Q: What is the target, and where does the binder sit?

A: It is RusA from Pandoraea, a nuclease that resolves DNA crossover junctions. The site is an exposed strand with neighboring helices and loops.

Q: The target sequence is MKSLSLELPMPPSANRIWRNGAGRNYRSAEYMRFIRAVSVAVVAAGAPTFGDKRLEVHIRLHPATRARQDIDNRVKACLDALTHAGVMDDDSQVDVLVVDRGPVVKGGKSIVRLAVFDPAAEAVEYLMRG

The starting minibinder is EKTVTLIRSKNAYRFNGDGSYMVIPFRNKKLSKKEREAYKERGIKFWKDRGYKIIERPYSKDDQ

Modelled complex:
């Protein structure tokens, strides 16, 4: 109601969302698997929605290996999937976005927390290293 | 010492650290100057409360 926390697979990098073939763009299989996995997780959480409310979002990325990865490169797929699943109407409602890298987890994962933005209070629990 | 760099671009305030960052966008929002400054101060408080030193960089005009 006022906040939501989801454990999700690792989002694909932005350069893996689209494939080009025969003069047209189409969604990759990796991206579509992620979209479906997020939709399943949202339904399992009771199909919650924030509608068009202003949001704070925190994405913690747990890579599968210690190899350095660009954490900016995975946010778009994550927000797209949440929008597709109906958690929010559009990623423009995200007023504050925090992204961080968490410890390595076998297979990789992400943890996403969303809350209604309230500038007078801490509405989102931030997952920070340290 | 933990640090984040505060940058104001045309479209957002951004706090960049090692392995973490925060974005407060205002490109598609009808935010007053007062609201943007309040969001910035909340971001500053967020990082300071977590033991970070804030390094402010001037707005760059080399980006169109």
């Amino acid at each position: 109601m006022k906040s939501l926390s989801l454990e999700l697979p690792m989002p694909p990098s932005a350069n893996r969302i689209w494939r080009n073939g025969a003069g047209r763009n189409y969604r990759s299989a990796e991206y579509m698997r992620f979209i479906r996995a997020v939709s399943v997780a949202v339904v399992a959480a009771g199909a919650p929605t924030f509608g068009d409310k202003r949001l704070e979002v925190h994405i913690r990325l747990h890579p599968a290996t210690r190899a350095r990865q660009d954490i900016d490169n995975r946010v778009k797929a994550c927000l797209d999937a949440l929008t597709h699943a109906g958690v929010m109407d559009d990623d423009s409602q995200v007023d504050v976005l925090v992204v961080d890298r968490g410890p390595v987890v076998k297979g990789g994962k992400s943890i996403v927390r969303l809350a209604v933005f309230d500038p007078a209070a801490e509405a989102v629990e931030y997952l920070m290293r340290g | 010492e933990k640090t984040v760099t505060l940058i104001r671009s045309k479209n957002a305030y951004r706090f960049n650290g090692d392995g973490s960052y925060m974005v407060i966008p205002f490109r598609n929002k009808k935010l007053s100057k007062k609201e943007r400054e309040a969001y910035k101060e909340r971001g500053i408080k967020f990082w300071k409360d977590r033991g970070y030193k804030i390094i402010e960089r001037p707005y760059s005009k080399d980006d169109q």

How do they meet?

A: The binder's third strand pairs with the target's backbone at Leu97 and Val99, and its helix lies alongside. All structures and binding outcomes here are predictions, with no experimental measurements behind them.

Q: What does Arg42Lys do in the binder's helix?

A: Arg42 forms a salt bridge with target Glu56, rests against Phe117 and hydrogen-bonds to the backbone of Asp118 and Ala121. With lysine, predicted binding is reduced. The Glu56 and Ala121 links survive but the others go, so charge alone seems insufficient.

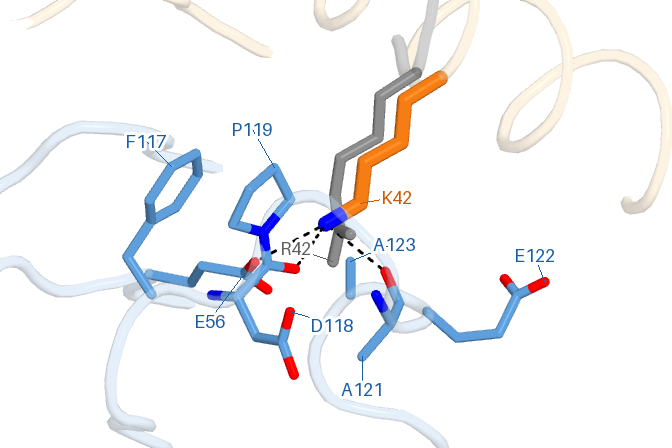
Arg42Lys near target Glu56 and Phe117, with the old side chain gray, the new one orange and target residues blue. Dashes in these pictures mark polar contacts in a single prediction; the discussion ignores those that don't recur across predictions.

Q: And Tyr21Arg, in the pairing strand?

A: Tyr21 lies against target Ile71, Asp72 and Val99 and hydrogen-bonds to Asp72. Predicted binding is much weaker with arginine. It keeps the backbone pairing, but its side chain contacts only Asp72, probably leaving the hydrophobic patch poorly covered.

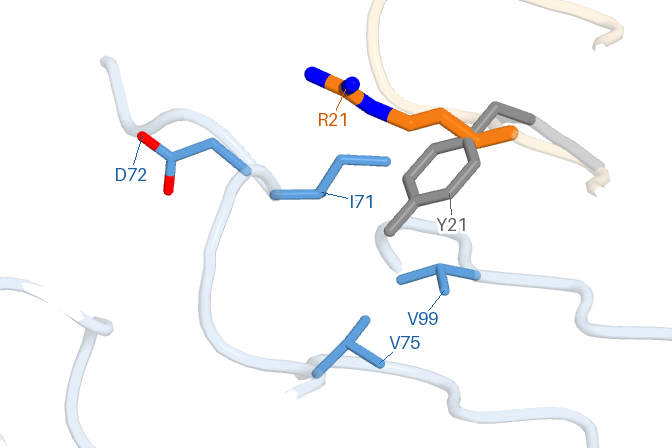
Tyr21Arg beside target Ile71, Asp72 and Val99.

Q: What about Pro25Asn, further along that strand?

A: Pro25 only grazes target Val94 and Asp95. The change is predicted to boost binding, and it enters the baseline. Asn25 makes a backbone hydrogen bond with Asp95. Proline lacks a backbone NH, so replacing it likely lets the strand pairing extend.

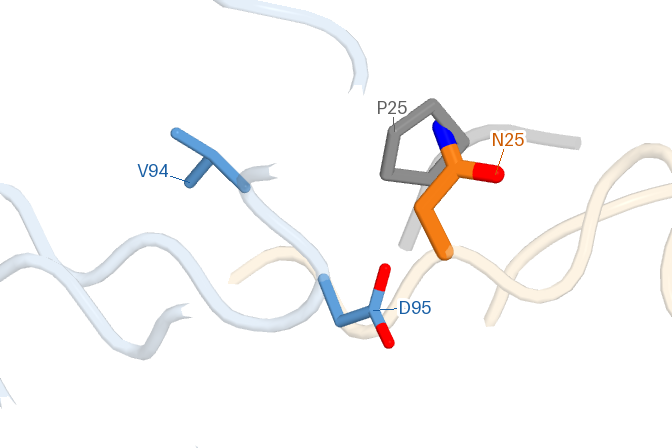
Pro25Asn beside target Val94 and Asp95.

Q: How does Ser20Ala + Tyr21Glu fare?

A: Ser20 contacts target Asp100, and Tyr21 contacts Asp72 and Val99. Predicted binding is sharply reduced. Ala20 makes little contact, while Glu21 loses the ring's packing and puts a negative charge near Asp72. Repulsion plausibly contributes, though the two changes are not separated.

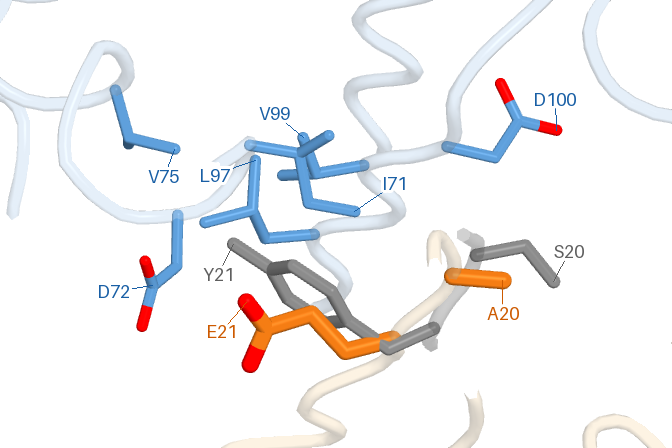
Ser20Ala + Tyr21Glu near target Asp72, Val99 and Asp100.

Q: What happens with Ile24Phe?

A: Ile24, in the pairing strand, sits against target Val96. This candidate is predicted to bind more weakly. Phenylalanine still touches Val96, so the contacts explain little; the ring may fit less comfortably.

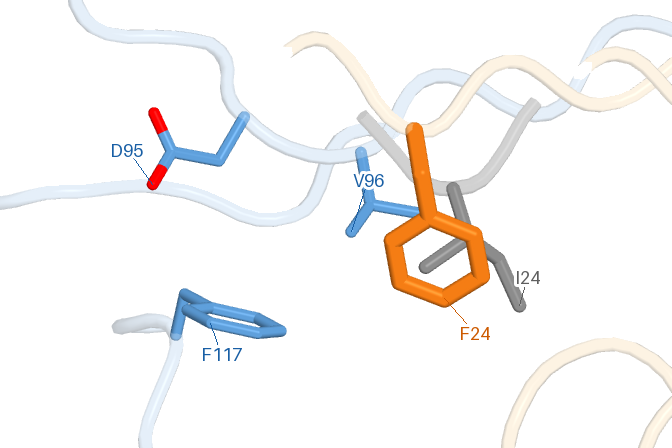
Ile24Phe near target Val96 and Phe117.

Q: And Lys29His + Arg42Phe?

A: Binder Lys29, in a loop, forms a salt bridge with target Asp95 but lies against the like-charged Arg54. Arg42 contacts Glu56 and Phe117. Predicted binding is essentially unchanged, so the baseline stays. His29 hydrogen-bonds to Asp95, and Phe42 packs against Glu56, Val96 and Phe117, perhaps offsetting the lost salt bridges.

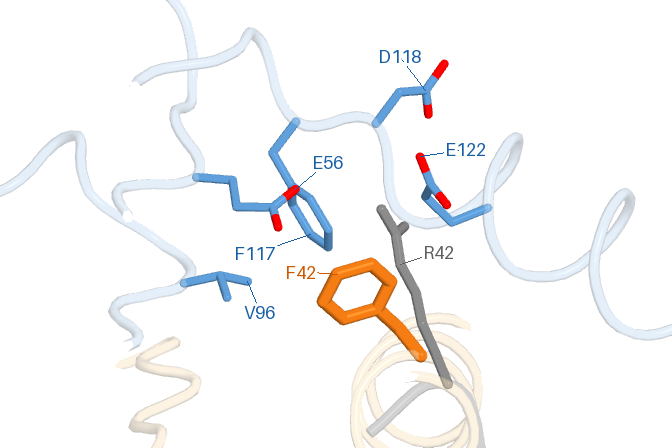
Arg42Phe near target Glu56, Val96 and Phe117.

Q: What does Val23Thr do?

A: Val23 pairs with target Leu97 through its backbone. Predicted binding stays about the same. Threonine preserves that bond, and its similar branched shape suits a strand.

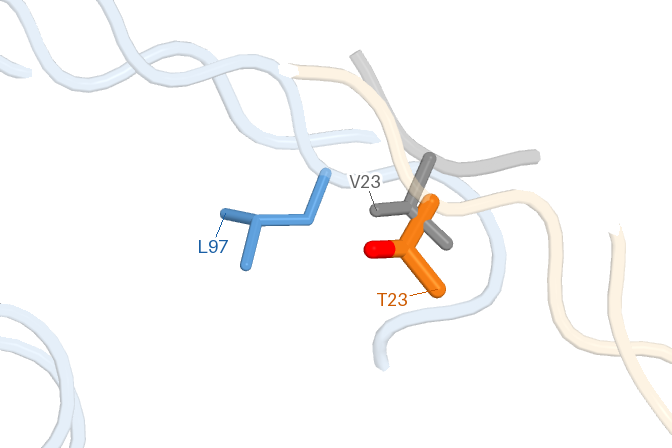
Val23Thr opposite target Leu97.

Q: What about Ile24Leu?

A: Ile24 contacts target Val96. With leucine, predicted binding is improved, and the change is carried forward. Leu24 touches the same residue, while binder Tyr39 gains a hydrogen bond to target Asp95 and loses contact with Pro119. A subtle repacking may be responsible.

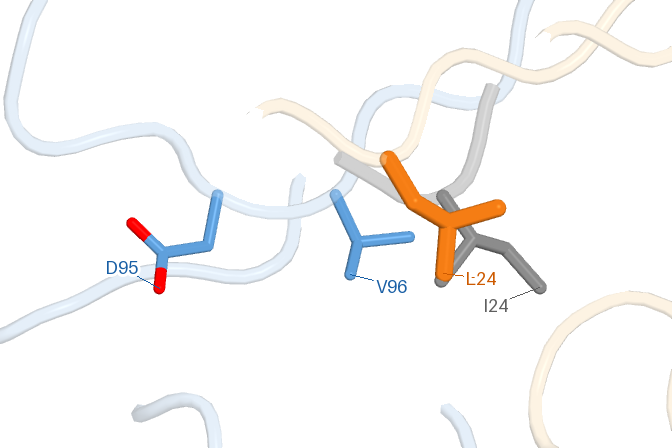
Ile24Leu beside target Asp95 and Val96.

Q: How does Tyr21Asn fare?

A: Tyr21 covers target Ile71, Asp72 and Val99. Asparagine is predicted to diminish binding greatly. It still hydrogen-bonds to Asp72 but loses the packing, suggesting that the polar bond alone is not enough.

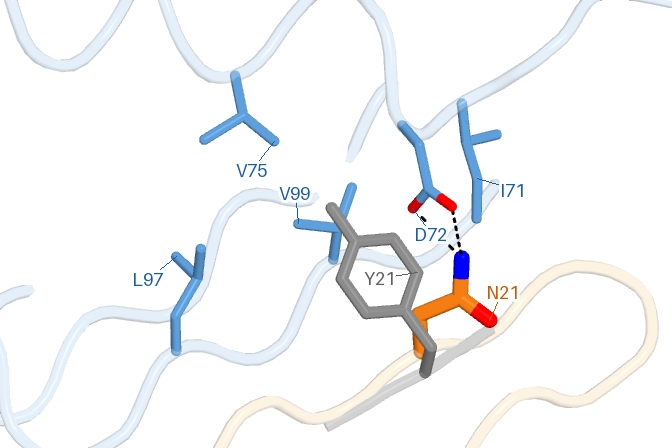
Tyr21Asn near target Ile71, Asp72 and Val99.

Q: And Ser20Gly + Arg42Tyr?

A: Ser20 touches target Asp100, while Arg42 now contacts Ala123 and keeps its Glu56 salt bridge. Predicted binding hardly moves, and neither change is kept. Tyr42 hydrogen-bonds to Glu56 and lies against Val96 and Phe117, whereas Gly20 makes scant contact. A gain and a loss could be cancelling.

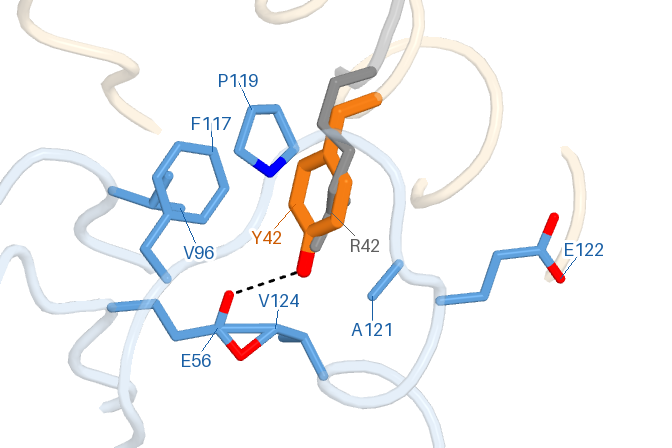
Arg42Tyr near target Glu56, Val96 and Phe117.

Q: What happens with Tyr21Ile?

A: Tyr21 combines packing against target Ile71, Asp72 and Val99 with a hydrogen bond to Asp72. The candidate is predicted to bind far more weakly. Isoleucine still touches Ile71 and Asp72 but loses the Val99 packing and the side-chain hydrogen bond. Hydrophobicity alone apparently cannot replace tyrosine.

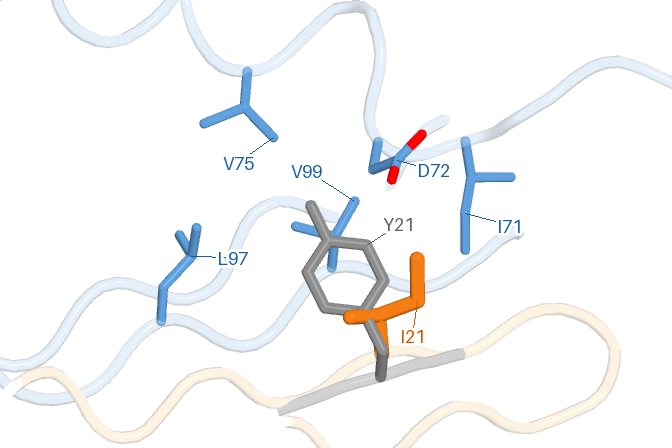
Tyr21Ile near target Ile71, Asp72 and Val99.

Q: And Tyr21Ile + Val23Lys?

A: Tyr21 has those same contacts, and Val23 pairs with target Leu97. Predicted binding is again much weaker than the baseline's. Lys23 keeps the backbone bond but adds no side-chain contact. Tyr21Ile alone brings a large loss, so it probably accounts for this one.

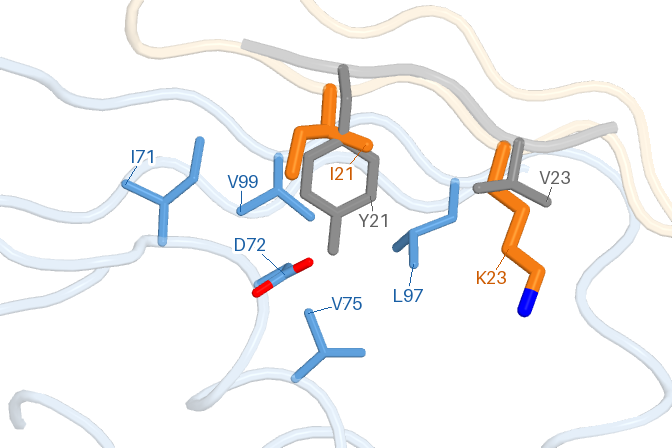
Tyr21Ile + Val23Lys near target Ile71, Asp72, Leu97 and Val99.

Q: What does Lys29Tyr do?

A: Lys29 has its salt bridge with target Asp95. Predicted binding is reduced with tyrosine. The ring hydrogen-bonds to Asp95 and reaches Phe117 and Pro119, but binder Tyr39 loses its hydrogen bonds to target Arg54 and Asp95. The new ring may be disturbing its neighbor.

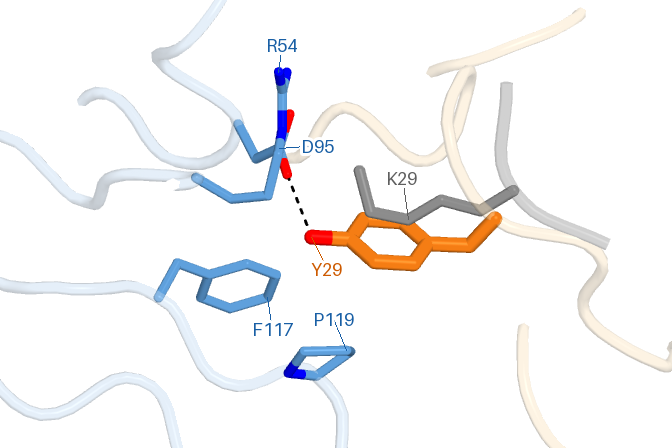
Lys29Tyr near target Arg54, Asp95 and Phe117, with the old binder laid onto the new pose.

Q: What about Leu24Tyr?

A: Leu24 rests against target Val96. The change is predicted to diminish binding. Tyr24 keeps that contact, but binder Met22 loses target Val96 and binder Phe46 loses Val98. As with phenylalanine, a ring here may be too bulky.

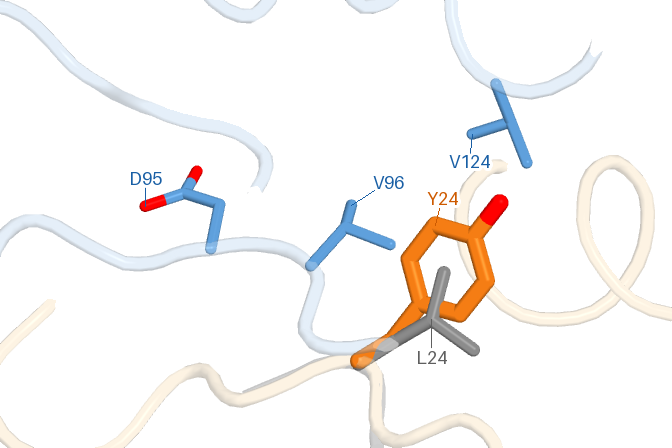
Leu24Tyr near target Asp95 and Val96.

Q: How does Ala38Glu + Arg42Tyr, both in the helix, fare?

A: Ala38 has no lasting target contact, and Arg42 contacts target Glu56 and Ala123. Predicted binding is stronger, and both changes join the baseline. Tyr42 hydrogen-bonds to Glu56 and packs against it, Val96, Phe117 and Ala123, while Glu38 stays off the target. Broader packing is a plausible cause, but Arg42Tyr never appears alone, so the credit belongs to the pair.

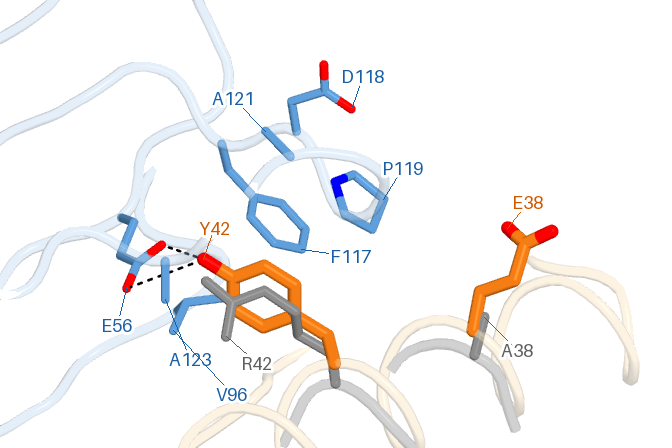
Ala38Glu + Arg42Tyr near target Glu56, Val96, Phe117 and Ala123.

Q: And Leu24Ile?

A: Leu24 still contacts target Val96. Restoring isoleucine leaves predicted binding about level, so leucine stays. The contact persists, and leucine's earlier advantage may depend on the surrounding residues.

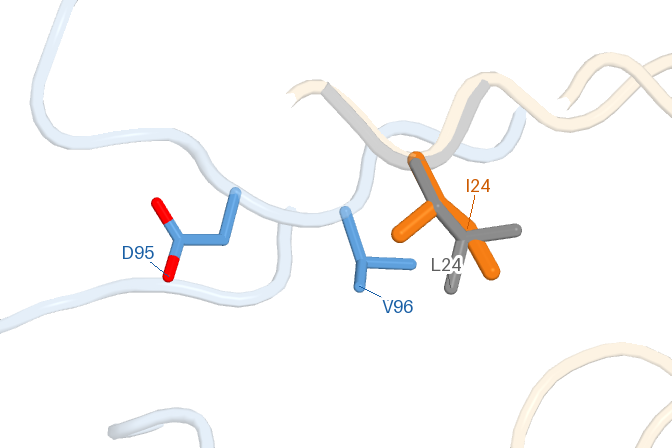
Leu24Ile beside target Asp95 and Val96.

Q: What happens with Ser9Thr?

A: Ser9, in the binder's first strand, has no stable target contact. Predicted binding is effectively unchanged, and serine stays. Threonine makes no steady contact either, although binder Trp47 loses touch with target Met128.

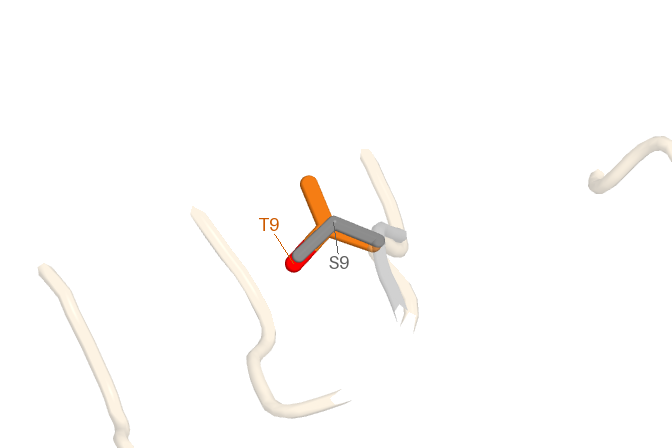
Ser9Thr, with no target residue close enough to draw.

Q: Which design is best overall?

A: The one carrying Ile24Leu + Pro25Asn + Ala38Glu + Arg42Tyr. It is predicted to bind much more tightly than the start, with a confidently modelled interface.

Its sequence is EKTVTLIRSKNAYRFNGDGSYMVLNFRNKKLSKKEREEYKEYGIKFWKDRGYKIIERPYSKDDQ

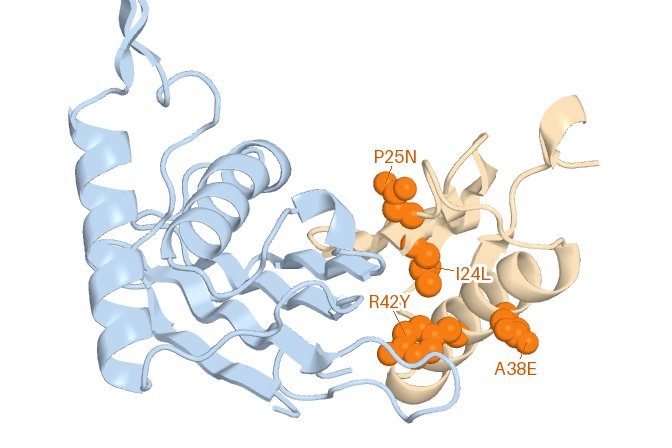
The whole final complex, with the target pale blue, the binder pale orange and side chains that differ from the start as orange spheres.

Q: What does this target want from a binder?

A: The predictions favor a strand whose backbone at binder positions 19, 21, 23 and 25 pairs with target Arg101, Val99, Leu97 and Asp95, with asparagine preferred over proline at 25. Tyr21 appears central, both covering target Ile71 and Val99 and hydrogen-bonding to Asp72. Position 23 accepts valine or threonine, while 24 favors leucine or isoleucine against target Val96, which binder Met22 also contacts.

Beside the strand, binder Lys29 and Tyr39 engage target Asp95. Tyrosine at 42, accompanied by Glu38, suits the mixed polar and hydrophobic surface of target Glu56, Val96 and Phe117. Binder Phe46, Trp47 and Arg50 reach target Met128, though their roles are untested. The predictions argue against replacing Tyr21, and against aromatic rings at 24, tyrosine at 29 and lysine at 42.